Reading an antibody interface on a sulfur relay protein

The starting design is an antibody Fv set against a Desulfococcus sulfur relay protein of the TusE/DsrC/DsvC family. All structures and outcomes here come from computation, and no affinity has been measured.

Target sequence: MATIEFKGKEFDVDEDGFITDYKQWNQEWVEYVKEQEGIDELTDEHHLVVKVLQEYYEKNGIAPMVRVLSKLTKMKLKHIYELFPSGPGKGACKMAGLPKPTGCV

Starting design: VH: QVQLVQSEAEVKKPGSSVKVSCKASGGTFRRSVTSWVRQAPGQGLEWMGGIVEFIDKANYAQKFQGRVTITADKSTSTAYMELSSLRSEDTAVYYCARQSPGESELEGLALGYWGQGTLVTVSS VL: DIQMTQSPSSLSASVGDRVTITCRASQSIDDFVNWYQQKPGKAPKLLIYAADNLASGVPSRFSGSGSGTDFTLTISSLQPEDFATYYCQQGLELPWTFGQGTKVEIK

Co-folded model of the target and the binder:
């Protein structure tokens, strides 16, 4: 358990760098993860993936599997990896402030 | 390894409310989703709603919207379901059920752990 | 809401019989079907998740199959402890919905 400070905001994270208190999620967290992923600029597609992940989690209590995420976003899996180099779990879920997915890595 | 223990059976009058508790042990909080499923005598299973504890978000079946409130207390690992404006047709066994954090995301969509059930009887 | 229709509503079988229970969804749910066993006075118990995955501790005589709208639960050789009611459930979208149940009785 650690605390990250970025642009005047604090975030509590686990040993893998995932936020542990969802109330702390904000745009500074999104920017922090963008920099960690080496993403030059966030596009509308990046924001859509994050929004879809959050909305799905709010209903189901888990992140969607990649085939479900692909269907909901209307994006092929390859394109999602182009948007998030660390993939939908370690990249996109982390940016969305969701817990590290169990059983996928 | 997750064990869910529910509060004792209750007898209630029409128009009153009931609050059933569900205490969990051995689970992980970050993936805890607690659902409430009821079963009227001789009938099948009916999902009422559930709470995603990580984000403190409850979802309800439309049939129960406005009468059911589902909450959780992370400090005591206890979820609650409160059903108001009770009627005789609300007589049922009320189960809490928890999604498995399992080794698979697919298993995490199933209700892997169940409490023993709480009989709520609504009679005049 | 996604409706789940089970068939049959009940059946009588002998120990050692092969039992098949079917479940039909009102729309495609891919493989997002779970199966539960419930004995009288007891809570349901998860048997199969995601159509064909055996839950931990469930005997290998239980199996599931199907995709899309049509799913089956099979008990290859019925045992005395398998006399119970079985429910399918869709886990694709809220509200979670169950089939009406299939009661398996001793012949």
């Amino acid at each position: 358990m650690a605390t990250i400070e970025f642009k005047g905001k604090e975030f509590d994270v686990d040993e893998d760098g995932f936020i542990t208190d969802y109330k702390q999620w904000n745009q500074e967290w999104v920017e922090y993860v963008k920099e960690q992923e080496g993403i030059d600029e966030l596009t509308d597609e990046h924001h859509l993936v994050v929004k879809v992940l959050q909305e799905y989690y709010e209903k189901n209590g888990i992140a969607p599997m990649v085939r479900v995420l692909s269907k909901l976003t209307k994006m092929k899996l390859k394109h999602i990896y182009e948007l998030f180099p660390s993939g939908p779990g370690k990249g996109a879920c982390k940016m969305a402030g969701l817990p590290k997915p169990t059983g996928c890595v | 390894q997750v064990q869910l223990v529910q509060s004792e059976a209750e007898v209630k009058k029409p128009g009153s409310s009931v609050k059933v508790s569900c205490k969990a042990s051995g689970g992980t909080f970050r993936r805890s989703v607690t659902s409430w499923v009821r079963q009227a005598p001789g009938q099948g299973l009916e999902w009422m709603g559930g709470i995603v504890e990580f984000i403190d978000k409850a979802n309800y079946a439309q049939k129960f919207q406005g009468r059911v409130t589902i909450t959780a207390d992370k400090s005591t690992s206890t979820a609650y379901m409160e059903l108001s404006s009770l009627r005789s047709e609300d007589t049922a066994v009320y189960y809490c059920a928890r999604q498995s954090p399992g080794e698979s995301e697919l298993e995490g969509l199933a209700l892997g752990y169940w409490g023993q059930g709480t009989l709520v009887t609504v009679s005049s | 809401d996604i409706q789940m229709t089970q068939s049959p509503s009940s059946l009588s079988a002998s120990v050692g019989d092969r039992v098949t229970i079917t479940c039909r969804a009102s729309q495609s749910i891919d493989d997002f079907v779970n199966w539960y066993q419930q004995k009288p006075g007891k809570a349901p118990k998860l048997l199969i998740y995601a159509a064909d995955n055996l839950a931990s501790g469930v005997p290998s005589r239980f199996s599931g199959s199907g995709s899309g709208t049509d799913f089956t639960l099979t008990i290859s050789s019925l045992q005395p402890e398998d006399f119970a009611t079985y429910y399918c459930q869709q886990g694709l979208e809220l509200p979670w919905t169950f089939g009406q149940g299939t009661k398996v009785e001793i012949k």

Residues are numbered sequentially along each chain, not by an antibody scheme. The heavy-chain loop CDR-H2 lies against target Y22, Y57 and E58, while CDR-H3 meets target N60, I62 and M65. Light-chain D30 and D31 form salt bridges with target K71 and R67. Each candidate is made from the current lead, initially this design, and compared with it.

Heavy-chain N59, in CDR-H2, hydrogen-bonds to the backbone of target E58, and light-chain F32 grazes target R67 and V68. With heavy-chain N59D and light-chain F32L, is predicted binding stronger or weaker? Much weaker. No reliable pose emerges, so the new contacts are unknown. Aspartate lacks asparagine's hydrogen-bond donor and brings negative charge near target E58, a plausible cause, though the light-chain edit may contribute.

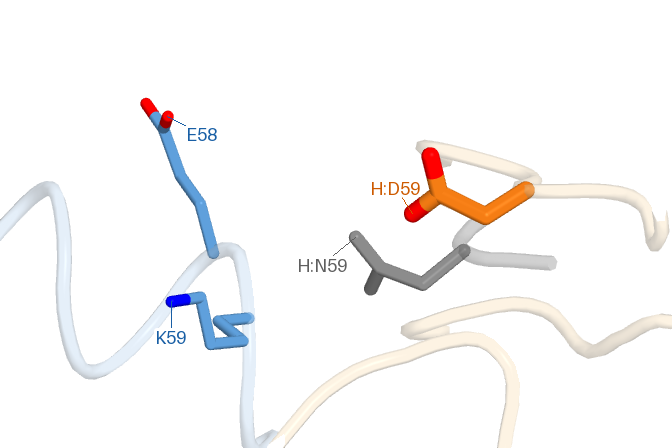
Heavy-chain N59D beside target E58 and K59, with the old side chain gray, the new one orange and target residues blue. Throughout, dashed lines are the polar contacts of just the one model drawn; the text goes by what most predictions agree on, which may be fewer bonds.

In CDR-H3, heavy-chain G102 brushes target T102, and heavy-chain E105 rests against target M65. True or false: G102S with E105Y strengthens predicted binding? True, and this becomes the current lead. Heavy-chain Y105 hydrogen-bonds to target Y56 and lies against it and target I62, P64 and M65, while heavy-chain L106 loses contact with M65. The serine makes only slight contact. An aromatic ring probably suits this largely nonpolar patch, but neither edit is tested alone.

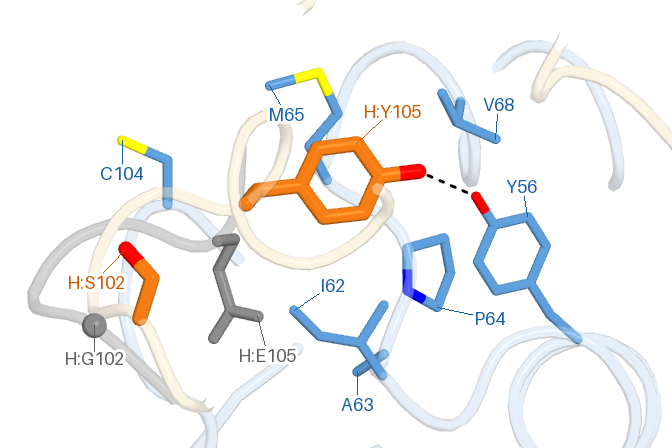
Heavy-chain E105Y and G102S near target Y56, I62, P64 and M65.

Heavy-chain Y105 now covers that patch, while light-chain G91, in CDR-L3, has no lasting target contact. Where do the predictions place heavy-chain Y105E with light-chain G91Y relative to the current lead? Below it. The glutamate hydrogen-bonds to target Y56 and the M65 backbone but gives up the packing against Y56, I62 and P64. Hydrogen bonds seem a poor substitute for the ring, although light-chain Y91, which makes no steady target contact, could have an indirect cost.

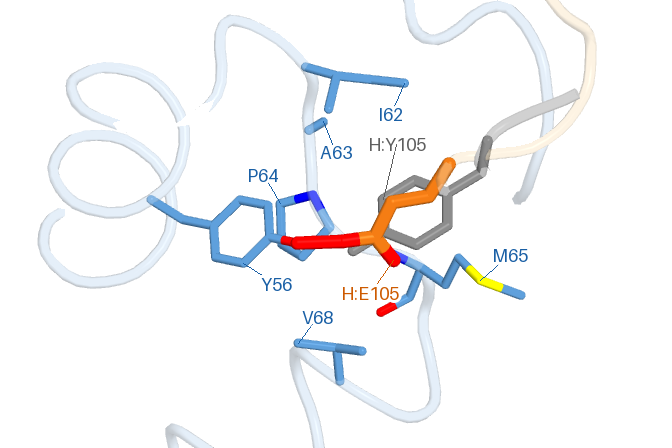
Heavy-chain Y105E near target Y56, I62, P64 and M65.

Heavy-chain F54, in CDR-H2, nestles among target T20, Y22, Y57, L98 and P99, and light-chain L94 touches target K59. What is the computed verdict on heavy-chain F54Y with light-chain L94V? Detrimental. The valine still touches target K59. The tyrosine keeps target Y57 and hydrogen-bonds to the G61 backbone but leaves its other partners, and heavy-chain Q99 loses its bond to the target N60 backbone. The pocket may have no comfortable place for a hydroxyl.

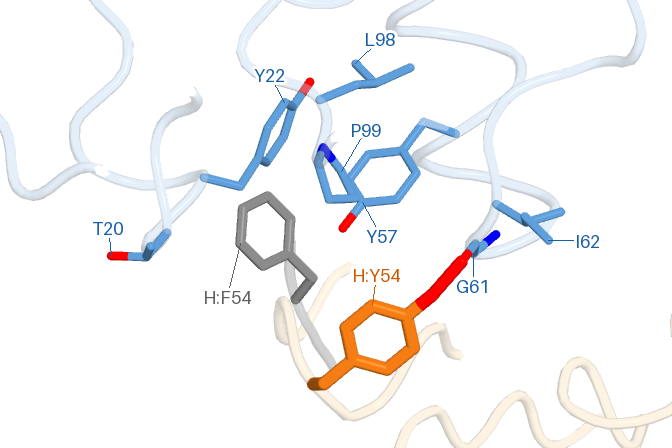
Heavy-chain F54Y among target T20, Y22, Y57, G61, L98 and P99.

Next door, heavy-chain I55 sits against target Y22, Y57 and E58. Would skipping I55V mean missing a better predicted binder? Yes, it is expected to bind better and becomes the current lead. Valine touches the same residues, so the contacts do not explain the gain. Perhaps a side chain one carbon smaller fits more easily against these helical residues.

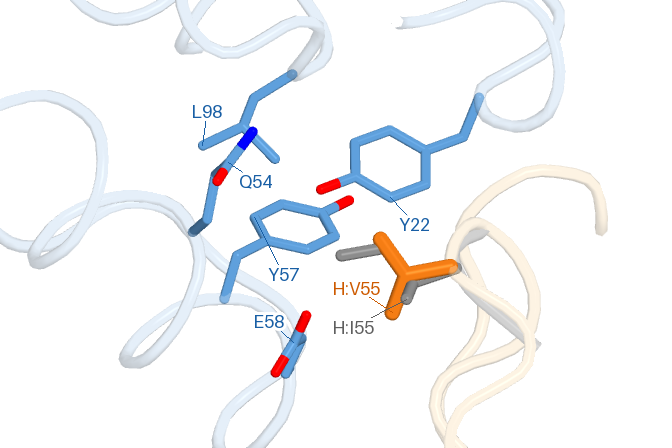
Heavy-chain I55V beside target Y22, Y57 and E58.

Heavy-chain L109, in CDR-H3, leans on target N60 and I62, and light-chain F32 skims target V68. Is modelled binding stronger or weaker with heavy-chain L109K and light-chain F32W? Neither; it is about equal, and the current lead stays. The lysine keeps target I62 and hydrogen-bonds to Y56 and N60, while the tryptophan makes no steady contact. The new bonds may only repay the cost of partly burying a charge, or the edits may offset each other.

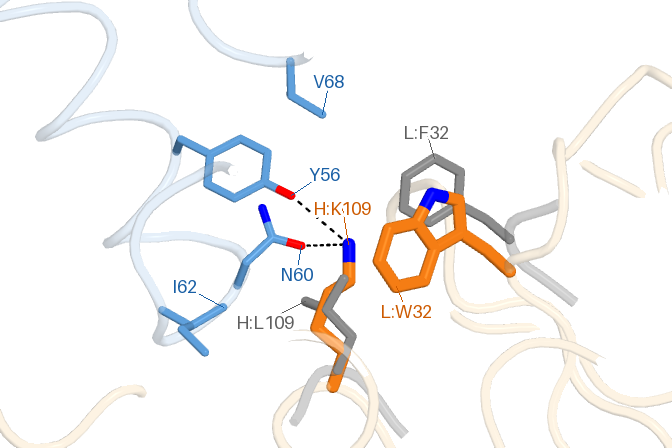
Heavy-chain L109K and light-chain F32W with target Y56, N60, I62 and V68.

Heavy-chain V52 touches target Y57 and G61, close to the pocket holding heavy-chain F54. True or false: V52T with F54G improves computed binding? False; it becomes far weaker, and the complex cannot be placed with confidence. Glycine removes the ring entirely and loosens the loop, while threonine adds polarity at a packing position. Either could undermine the fit.

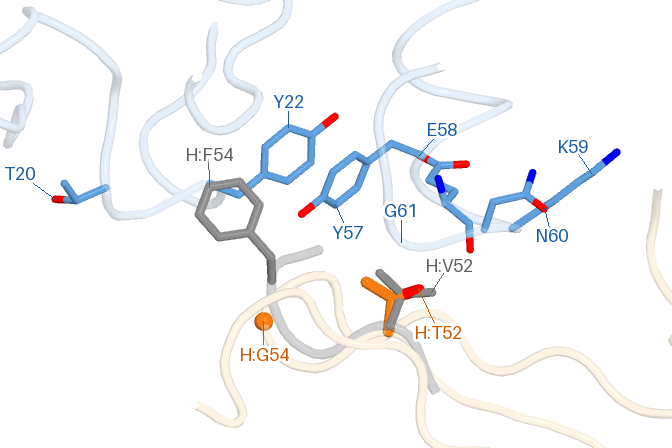
Heavy-chain F54G and V52T, laid onto the earlier design's pose, near target Y22, Y57 and G61.

Light-chain D30, in CDR-L1, pairs with target K71, and heavy-chain F54 occupies its pocket. Where does heavy-chain F54K with light-chain D30L land in the predictions? Far below the current lead. The pose shifts, with the lysine only grazing target K23, Y57 and G61. The leucine touches target K71 but cannot form a salt bridge. Losing both ring packing and a charge pair probably explains the drop, in unknown proportions.

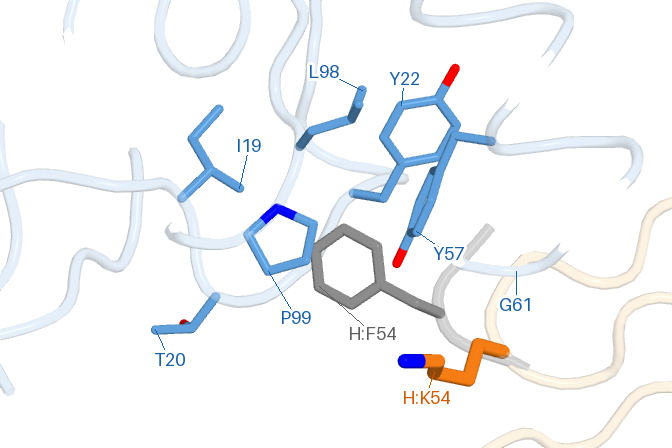
Heavy-chain F54K with target T20, Y22, Y57, G61 and P99.

Neither heavy-chain S32, in CDR-H1, nor heavy-chain L106, in CDR-H3, holds a steady target contact in the current lead. What is the predicted verdict on S32G with L106Y? Beneficial, and both edits are carried forward. The tyrosine lies against target M65 and hydrogen-bonds to R67, plausibly because its ring offers nonpolar surface while its hydroxyl reaches a polar neighbor. The glycine stays clear of the target, though it could help by altering its loop.

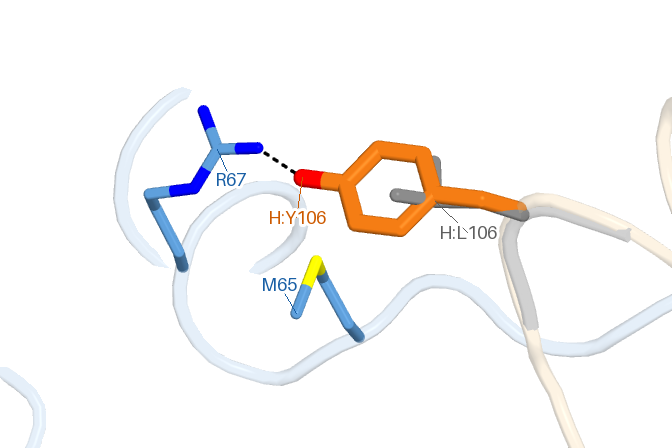
Heavy-chain L106Y beside target M65 and R67.

Heavy-chain A110, also in CDR-H3, makes no sustained contact with the target. Would leaving out A110S sacrifice a better predicted binder? No, it is expected to bind about the same and is not adopted. Serine makes no steady contact either, so its hydroxyl apparently has nothing on the target to engage.

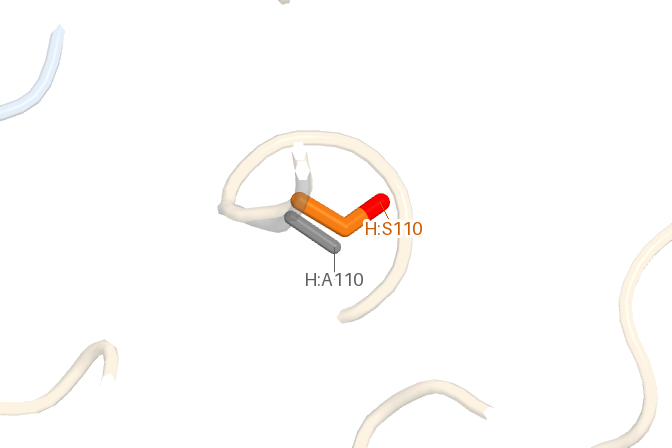
Heavy-chain A110S, with no target residue close enough to draw.

In the current lead, heavy-chain R31 of CDR-H1 rests on target P99, and heavy-chain L109 meets target N60 and I62. Do R31K and L109Q together make predicted binding stronger or weaker? Weaker. The lysine keeps target P99, while the glutamine keeps I62 but loses N60. That lost packing may matter, as may arginine's broad, flat tip, but the effects cannot be separated.

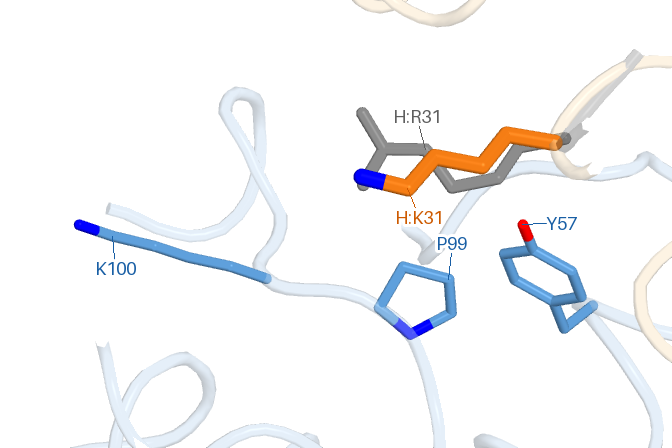
Heavy-chain R31K near target Y57, P99 and K100.

Heavy-chain R30 forms a salt bridge with target D14 in the starting design but has no steady partner in the current lead. True or false: R30S strengthens modelled binding? False; it is essentially unchanged, and the arginine stays. Serine also finds no partner, suggesting that this position now contributes little.

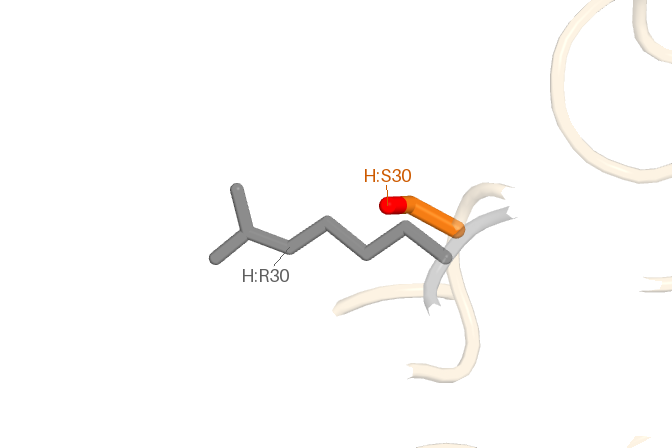
Heavy-chain R30S, with no target residue near enough to be shown.

Heavy-chain R31 and F54 both touch target P99, the latter from within its pocket. Where is R31Y with F54M predicted to fall relative to the current lead? Far below it. The tyrosine keeps target P99. The methionine retains target T20, Y57 and P99 but loses Y22 and L98, and a new bond from heavy-chain R30 to the target T20 backbone does not compensate. A flexible nonpolar chain seems unable to stand in for a flat ring.

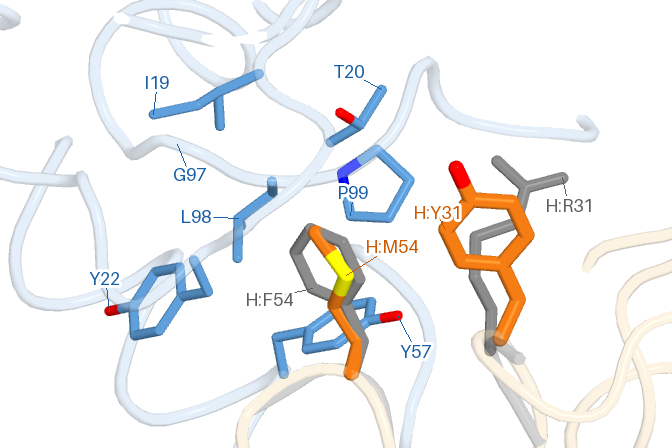
Heavy-chain F54M and R31Y near target T20, Y22, Y57, L98 and P99.

Heavy-chain Y106 engages target M65 and R67, while heavy-chain F54 spans the space from target Y22 to P99. What verdict do the predictions give F54L with Y106H? Strongly detrimental. Of the pocket residues, leucine reaches only target Y57 and P99. Histidine keeps target M65 but loses the hydrogen bond to R67. Both replacements may simply be too short.

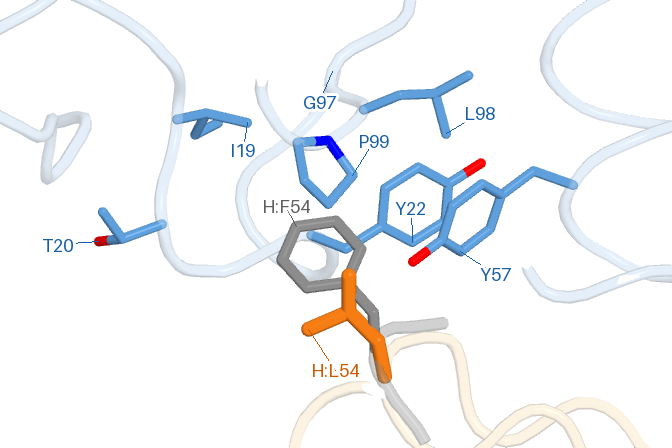
Heavy-chain F54L among target T20, Y22, Y57, L98 and P99.

Another candidate revisits heavy-chain R31 and F54, the pair resting on target P99. Would discarding R31W with F54Q mean overlooking a better predicted binder? No, expected binding declines sharply. The tryptophan has no steady contact, and the glutamine hydrogen-bonds to target Y57 and the G61 backbone while touching only Y57 of the original pocket. Polar bonds apparently cannot replace the lost packing.

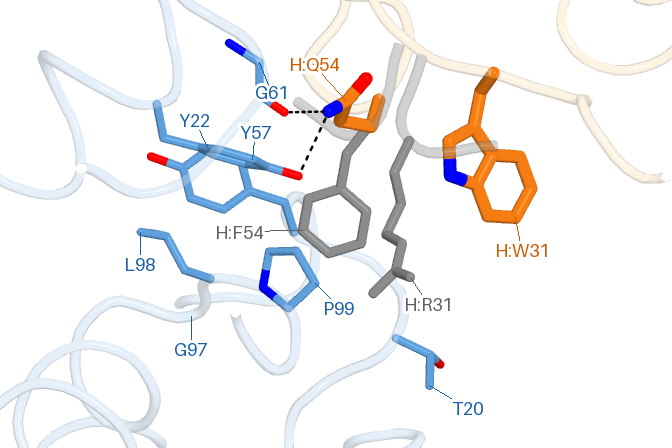
Heavy-chain F54Q and R31W near target Y57, G61, L98 and P99.

Heavy-chain F54 and V55 share contacts with target Y22 and Y57. With F54R and V55I, is computed binding stronger or weaker? Much weaker. The arginine hydrogen-bonds to the backbones of target I19 and G97 and touches L98 and P99, but loses T20, Y22 and Y57. The isoleucine keeps valine's contacts yet reverses an earlier gain, so both edits probably cost something.

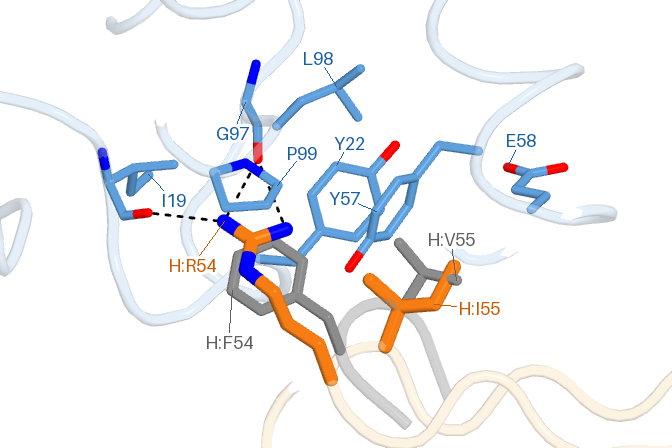
Heavy-chain F54R and V55I near target I19, Y22, Y57, G97 and P99.

The best design overall carries heavy-chain S32G, I55V, G102S, E105Y and L106Y. It has a confidently modelled interface and is predicted to bind far better than the starting design.

Final design: VH: QVQLVQSEAEVKKPGSSVKVSCKASGGTFRRGVTSWVRQAPGQGLEWMGGIVEFVDKANYAQKFQGRVTITADKSTSTAYMELSSLRSEDTAVYYCARQSPSESYYEGLALGYWGQGTLVTVSS VL: DIQMTQSPSSLSASVGDRVTITCRASQSIDDFVNWYQQKPGKAPKLLIYAADNLASGVPSRFSGSGSGTDFTLTISSLQPEDFATYYCQQGLELPWTFGQGTKVEIK

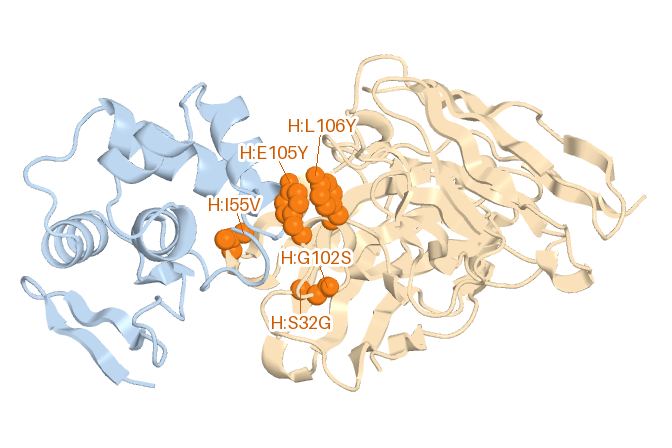
The whole final complex, with the target pale blue, the binder pale orange and side chains that differ from the start as orange spheres.

For this target, the predictions favor phenylalanine at heavy-chain 54, in the pocket formed by target T20, Y22, Y57, L98 and P99. Every candidate replacing it fares worse, though each also carries another edit. Beside it, heavy-chain 55 does better with valine than isoleucine. In CDR-H3, the favored designs have tyrosines that combine packing with hydrogen bonding: heavy-chain 105 against target Y56, I62, P64 and M65, and heavy-chain 106 against target M65 and R67.

With less certainty, the predictions support keeping heavy-chain V52 and L109 for packing, heavy-chain R31 against target P99, a hydrogen-bond donor at heavy-chain 59, and an acidic light-chain 30 opposite target K71. Serine at heavy-chain 30 or 110 changes little. Above all, they argue against trading the well-fitted aromatic rings for smaller, flexible or charged side chains, even when new hydrogen bonds appear.